# Designing an antibody Fv against a MafI family immunity protein

The target was a MafI family immunity protein from a viral metagenome.

Target sequence: MKVTNTDLLKNRYKYSIDILEQNIVENHLDEKILLATQKLTPEFCVKYILDLDIEGGGEESYIFDVCYILGFQKHITEKELMDLIST

Starting Fv, numbered sequentially along each chain: VH: EVQLVQSGAEVKKPGESLKISCKGSGYNVILKAIGWVRQMPGKGLEWMGDIFLLLSDTYYSEKFKVQVTISADKSISTAYLQWSSLKASDTAMYYCARQYSPIRMELRYWGQGTLVTVSS VL: DIVMTQTPLSLSVTPGQPASISCRSSQSLLDNKGKNLLHWYLQKPGQSPQLLIYEASKRFEGVPDRFSGSGSGTDFTLKISRVEAEDVGVYYCMQSYTRPLTFGQGTKVEIK

Predicted complex (target, then binder):
Amino acid sequence: MKVTNTDLLKNRYKYSIDILEQNIVENHLDEKILLATQKLTPEFCVKYILDLDIEGGGEESYIFDVCYILGFQKHITEKELMDLIST
Amino acid sequence: EVQLVQSGAEVKKPGESLKISCKGSGYNVILKAIGWVRQMPGKGLEWMGDIFLLLSDTYYSEKFKVQVTISADKSISTAYLQWSSLKASDTAMYYCARQYSPIRMELRYWGQGTLVTVSS
Amino acid sequence: DIVMTQTPLSLSVTPGQPASISCRSSQSLLDNKGKNLLHWYLQKPGQSPQLLIYEASKRFEGVPDRFSGSGSGTDFTLKISRVEAEDVGVYYCMQSYTRPLTFGQGTKVEIK
């Protein structure tokens, strides 16, 4: 199933995590749009959204840290995210 | 300071199994993807697939999907590339490389390579 | 799969002279954020590849400023303003727009 950023903006909480994973790389789904429109899992956020490493330079509009993610994804707890990234 | 250290060169016969390793250090290894790249003698670079260590999520290039297994042991920050039955055509240099992220996949840091020689 | 085509495949350069390598992709590498997902690597003789330029034009840390990248969409260029002896090796472009990641055939740069 093809999903675009336009589809995400039109359809709040519509797409399953499996569908989002199939499209995020192939259709270049925007991290902020995903956070704002879809219900994500802690694992999805850690893999695709979380960016604790700013190697890409200063043109990034947002820092996707734990606090930023939790501000959008109210069903996810800080403990869930931190437990995942703990080694 | 980012380092990827690969296991040593291997000389094998057709039909034998092999598992080579890539250990990362100097960064949070389990939060980054490690990709595998093949270079046949005198040839160019071929991306084989990658793994996101935290979740053991793998993606294979279709060409390599049934030829190799990519795996990881996140407790020791190590990715693996393995063959169940080597062929002479598997003779190549194999590199691991750290991708920036599962989305931003440029290969920023490379291991030293593992030469695999398969001859009868 | 996205096909990456490099030209020339071989280049002989007098030290101190400029060099230019072209890379063309079979589809656009420009993403929704305005980033060109095209990267340049150098493999010096007997060494692992090393990243030179990422996202078409950004120099990776430690890369001399005589290396520059340009282009957008399907056409990209790596330039070396003054080739030095240490710049010999094989140069590869690579796209990360979609999986599988694919490389160009390589351009061998030699000093004559």

Every structure and outcome here was computed, so treat them as plausible predictions that no measurement has confirmed.

## The heavy-chain loops and CDR-L3

We began in CDR-H1 with VH K32R, a poorer predicted binder than the starting template. (Binder residues carry VH or VL throughout; the others are the target's.) The lysine had rested against D53 and formed a salt bridge with it. Arginine kept the charge but only grazed I54 and E55, while VH I103 lost its contact with I24. Apparently, positive charge alone was not enough.

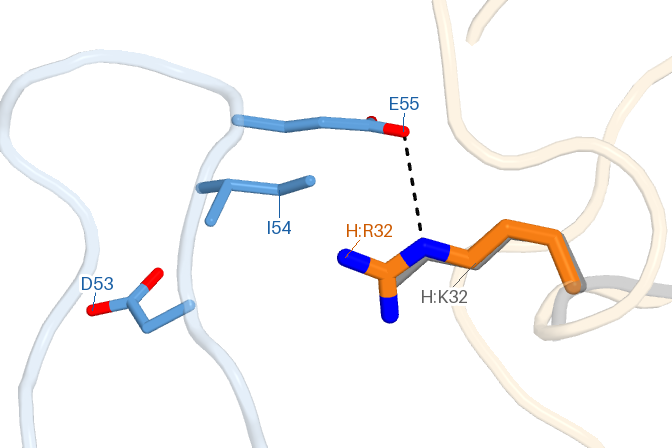
VH K32R, with the old side chain in gray, the new one in orange, and target D53, I54 and E55 in blue. The close-ups each come from a single predicted structure, whose polar contacts are dashed; the description keeps to bonds found in a majority of the models.

VL R99I, in CDR-L3, scored level with the template and was not kept. Arginine had only brushed V25 and E26, whereas isoleucine settled against V25. Elsewhere, VH R108 lost its salt bridge to E55, which may have offset the hydrophobic gain.

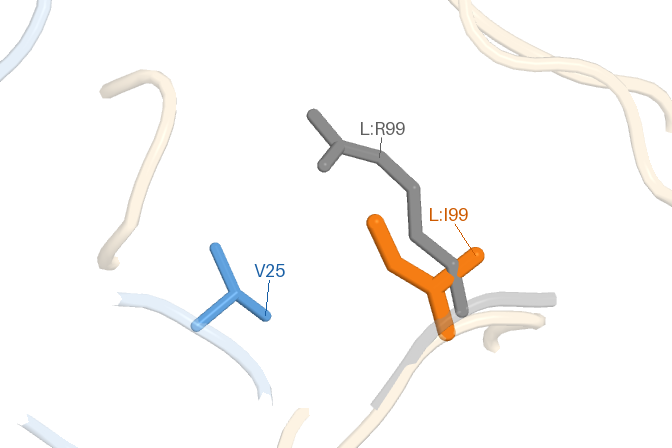
VL R99I beside target V25.

In CDR-H2, VH F52K was expected to reduce affinity. Phenylalanine had lain against K47. Lysine did too, adding hydrogen bonds to the backbone of V46 and K47. CDR-H1 gained contacts with D51 and L52, but VH I30 left T87, and VH L55 left E43 and K47. The new polar contacts seemingly did not repay the lost packing.

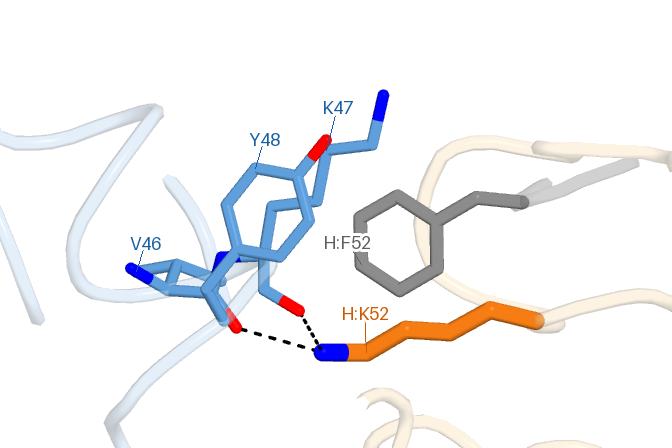
VH F52K with target V46, K47 and Y48.

Back in CDR-L3, VL Y97M scored below the template. Methionine still touched H28, but the hydrogen bond from the tyrosine's backbone to that histidine disappeared, as did the bonds from VL T98 to E26 and VH Y100 to D53. The aromatic ring may have helped hold its loop in position.

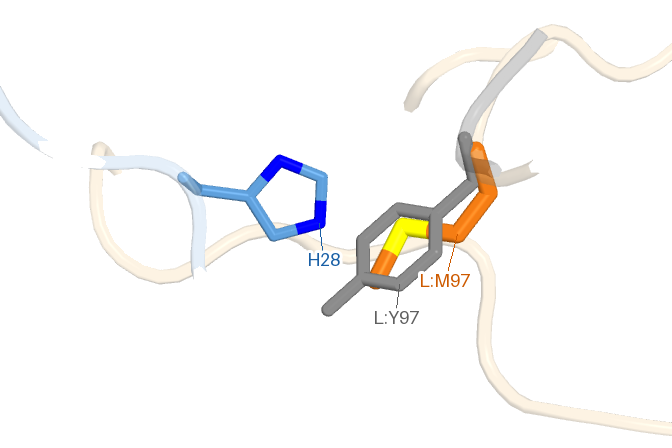
VL Y97M next to target H28.

The CDR-H1 substitution VH N28D gave a poorer predicted binder. Neither residue made a lasting contact with the target, so the contacts offered no explanation. An added negative charge may simply have been unwelcome near so acidic a protein.

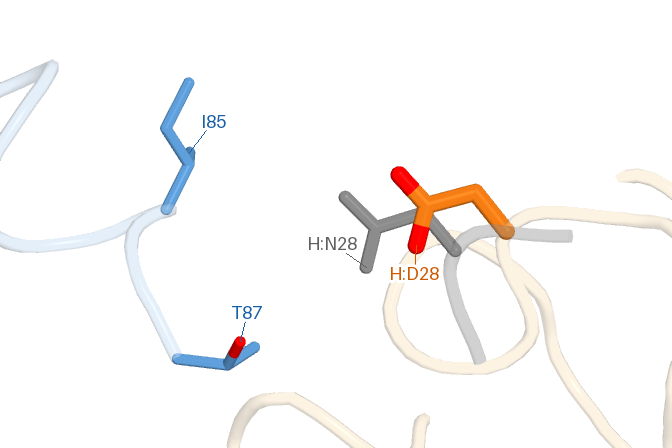
VH N28D, shown with target I85 and T87.

Returning to CDR-H2, VH F52D scored far below the template. You might have expected aspartate to pair with K47, where the phenylalanine had rested. Instead, the variant could not be placed reliably on the target, leaving no new contacts to interpret.

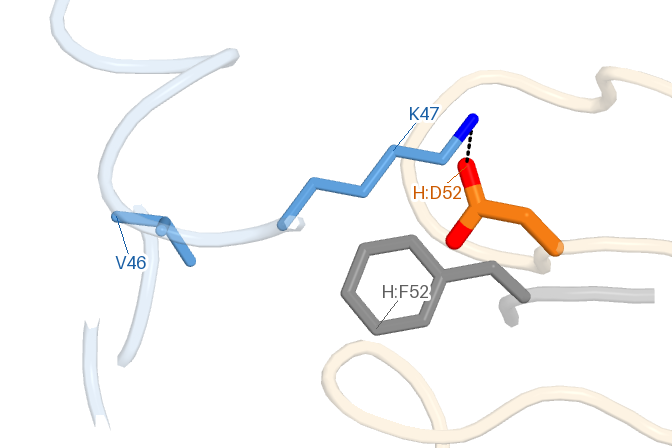
VH F52D with target V46 and K47.

## Around target H28 and E31

VH R104H, in CDR-H3, was expected to reduce affinity. Arginine had no stable partner on the target in this template, and histidine merely skimmed E31. Those contacts explained little, though losing a positive charge near an acidic surface was a plausible cost.

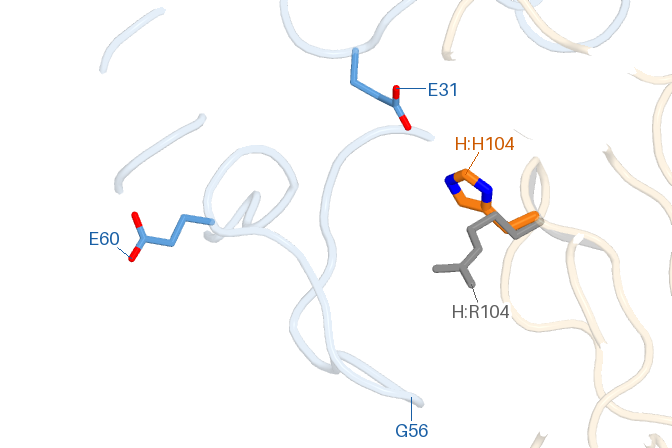
VH R104H among target E31, G56 and E60.

In CDR-L1, VL N32H left predicted binding about where it was. Histidine preserved the asparagine's hydrogen bond to the H28 backbone, leaned on H28 and D30, and hydrogen-bonded to D30. Meanwhile, the salt bridge between VH R108 and E55 disappeared. A richer local network brought no net gain, and the template stood.

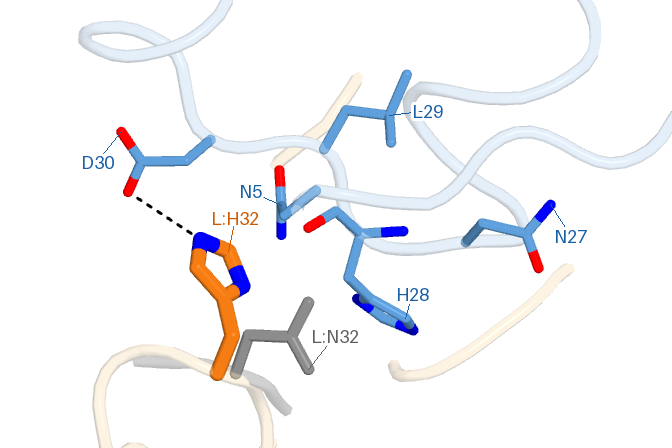
VL N32H with target N5, N27, H28, L29 and D30.

VH R104T made a far poorer predicted binder. Like arginine, threonine had no persistent target contact, and the only loss seen was the hydrogen bond from VH Y100 to the D53 backbone. That hardly explained so large a drop. Both replacements here removed a long, positive side chain, suggesting a role in longer-range attraction or loop shape.

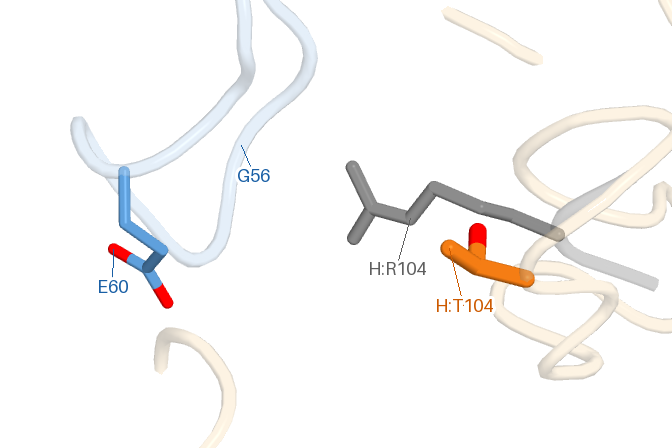
VH R104T, shown with target G56 and E60.

## The helix bearing target E43, K47 and Y48

VH L55F, in CDR-H2, scored above the template and was carried forward. Phenylalanine lay against E43 and K47 just as leucine had, and its broader face may have covered their aliphatic portions better. Elsewhere, VH N28 now touched and hydrogen-bonded to D53, and VH D57 no longer sat close to the like charge of E21. Some of the benefit may therefore have been indirect.

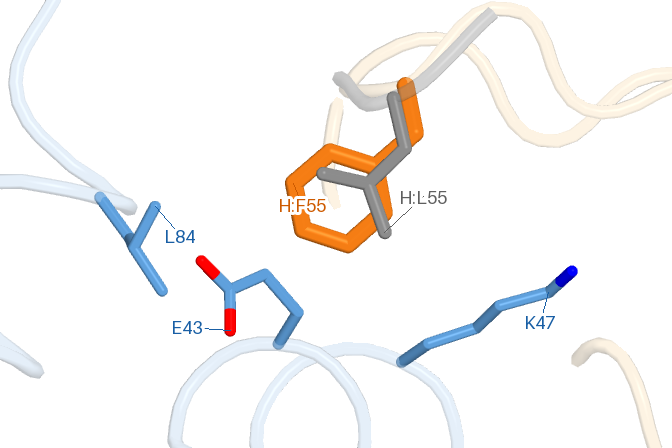
VH L55F with target E43, K47 and L84.

On that new template, VH I103Y in CDR-H3 was a poorer predicted binder. Isoleucine had nestled among I24, V25, E31 and Y48. Tyrosine hydrogen-bonded to E31 but gave up I24, and VH Y100 lost its bond to the D53 backbone. New VL contacts with G57 and E59 did not compensate. The site appeared to suit a compact aliphatic group.

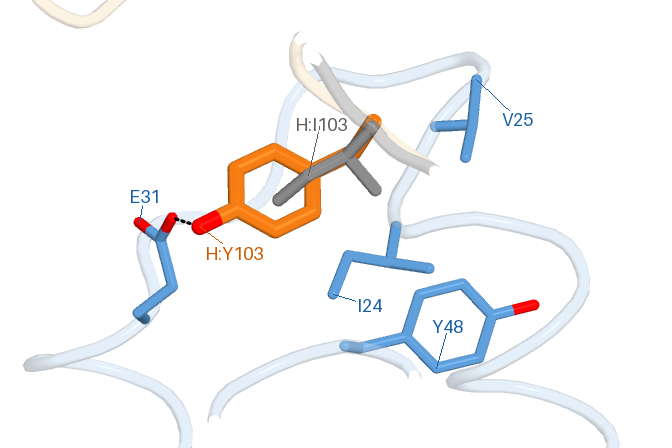
VH I103Y among target I24, V25, E31 and Y48.

VH F52D came up again, now alongside VH F55, and was expected to reduce affinity sharply. This time aspartate touched K47, as phenylalanine had, but formed no salt bridge. VH N28 and VH K32 lost their packing against D53, which CDR-H3 engaged instead. Together with the lysine variant, this suggested that the position needed its ring more than either charge.

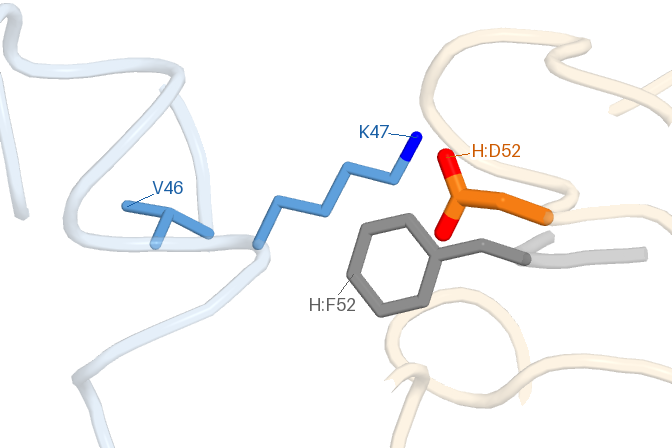
VH F52D beside target V46 and K47.

The CDR-H3 variant VH P102I was a better predicted binder and became the template. Both residues sat against K47 and Y48. VH L31 gained contact with L52, while VH Y100 lost its hydrogen bond to the D53 backbone, so that bond was evidently dispensable. Replacing proline may have relaxed the loop while preserving a nonpolar contact.

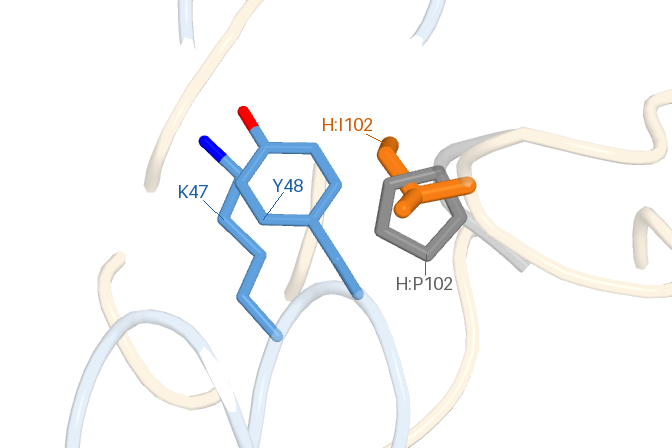
VH P102I next to target K47 and Y48.

VH F55R scored below the template. Arginine might have paired with E43, but it made only glancing contact, and the ring's packing against E43 and K47 was gone. Charged residues have hydrocarbon stems too, and those seemed to be what this position used.

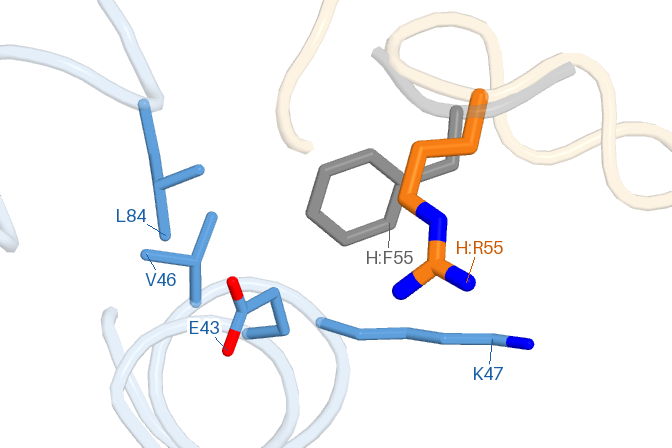
VH F55R with target E43, V46, K47 and L84.

## CDR-H1 and CDR-L1

VH N28G was expected to reduce affinity. By now, the asparagine rested against D53 and hydrogen-bonded to it through both backbone and side chain. Glycine held none of this. VH K32 also lost its contacts with D51 and D53, although CDR-H3 picked up D51. The asparagine probably helped anchor CDR-H1 on this acidic loop.

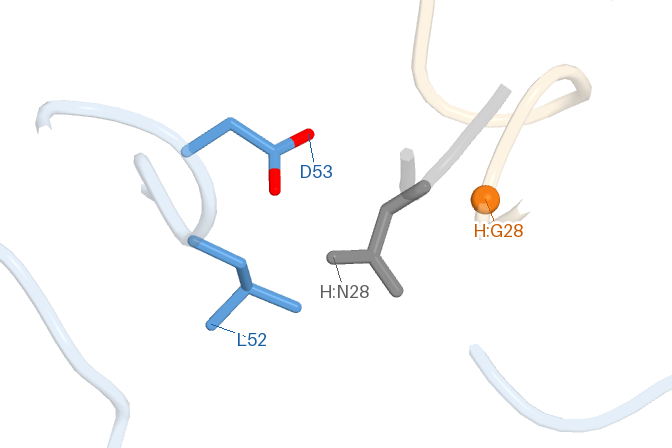
VH N28G beside target L52 and D53.

VL D31N made no appreciable difference to predicted binding and was not retained. Aspartate and asparagine both leaned against H28, suggesting that the charge mattered little here.

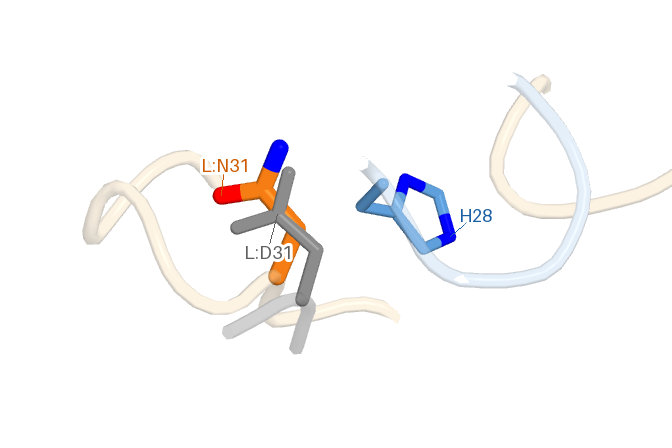
VL D31N next to target H28.

## CDR-H3 beside target Y48

VH I102V was expected to enhance affinity, and it entered the template. Valine kept isoleucine's contacts with K47 and Y48, while VL K58 gained a salt bridge to E59. The slightly smaller branched side chain may have let the Fv seat more comfortably, though the local contacts did not distinguish the two.

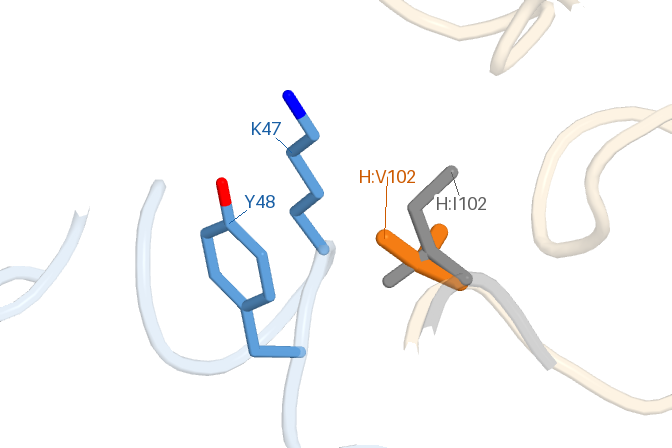
VH I102V with target K47 and Y48.

Next door, VH S101R scored about the same as the template and was not adopted. Serine had no consistent contact. Arginine formed salt bridges with E31 and D51 and hydrogen bonds to the backbone of Y48 and I49. Despite further new packing elsewhere, VH I103 left V25, and the bridges from VH R108 to E60 and VL K58 to E59 broke. Gains and losses appeared to cancel.

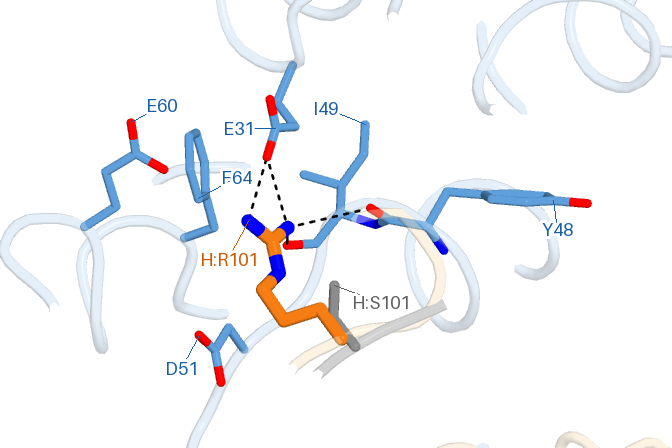
VH S101R among target E31, Y48, I49, D51, E60 and F64.

## What this target wanted from a binder

The best design carried VH L55F and VH P102V, the latter reached by way of isoleucine. It scored far above the start, and its interface was predicted with confidence.

Final sequence: VH: EVQLVQSGAEVKKPGESLKISCKGSGYNVILKAIGWVRQMPGKGLEWMGDIFLLFSDTYYSEKFKVQVTISADKSISTAYLQWSSLKASDTAMYYCARQYSVIRMELRYWGQGTLVTVSS VL: DIVMTQTPLSLSVTPGQPASISCRSSQSLLDNKGKNLLHWYLQKPGQSPQLLIYEASKRFEGVPDRFSGSGSGTDFTLKISRVEAEDVGVYYCMQSYTRPLTFGQGTKVEIK

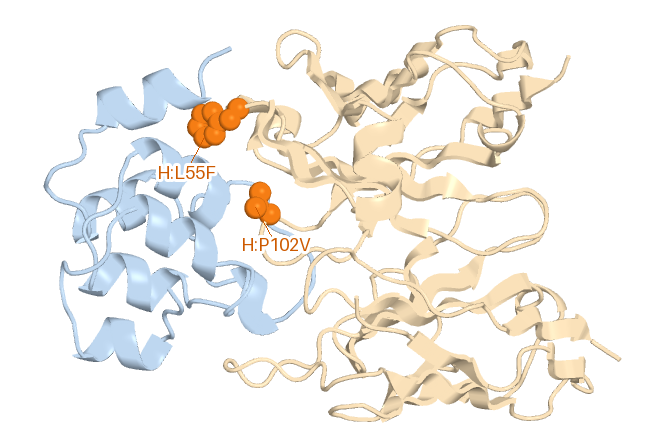
The whole final complex, with the target in pale blue, the binder in pale orange, and side chains that differ from the start as orange spheres.

So what should you take away? Around E43, K47 and Y48, the predictions favored well-fitted nonpolar side chains: phenylalanine at VH 52 and VH 55, valine at VH 102, and isoleucine at VH 103, reaching toward I24 and V25. VH D57 supplied a salt bridge to K47.

Along the acidic stretches, they favored polar and positive partners: asparagine at VH 28 for D53, lysine at VH 32 for D51 and D53, and arginine at VH 104, which paired with E31 in the final model. VH R98, VH R108 and VL K58 formed salt bridges across E55, E59 and E60, though none was tested by substitution. At H28, tyrosine was preferred to methionine at VL 97, while VL 31 and VL 32 tolerated the polar alternatives tried.

The predictions disfavored charges in place of the CDR-H2 rings, tyrosine at VH 103, arginine at VH 32, and the replacements tried for VH N28 and VH R104. Extra hydrogen bonds and salt bridges did not by themselves improve predicted affinity. Every substitution that did so reshaped a nonpolar contact already made with K47 and its neighbors.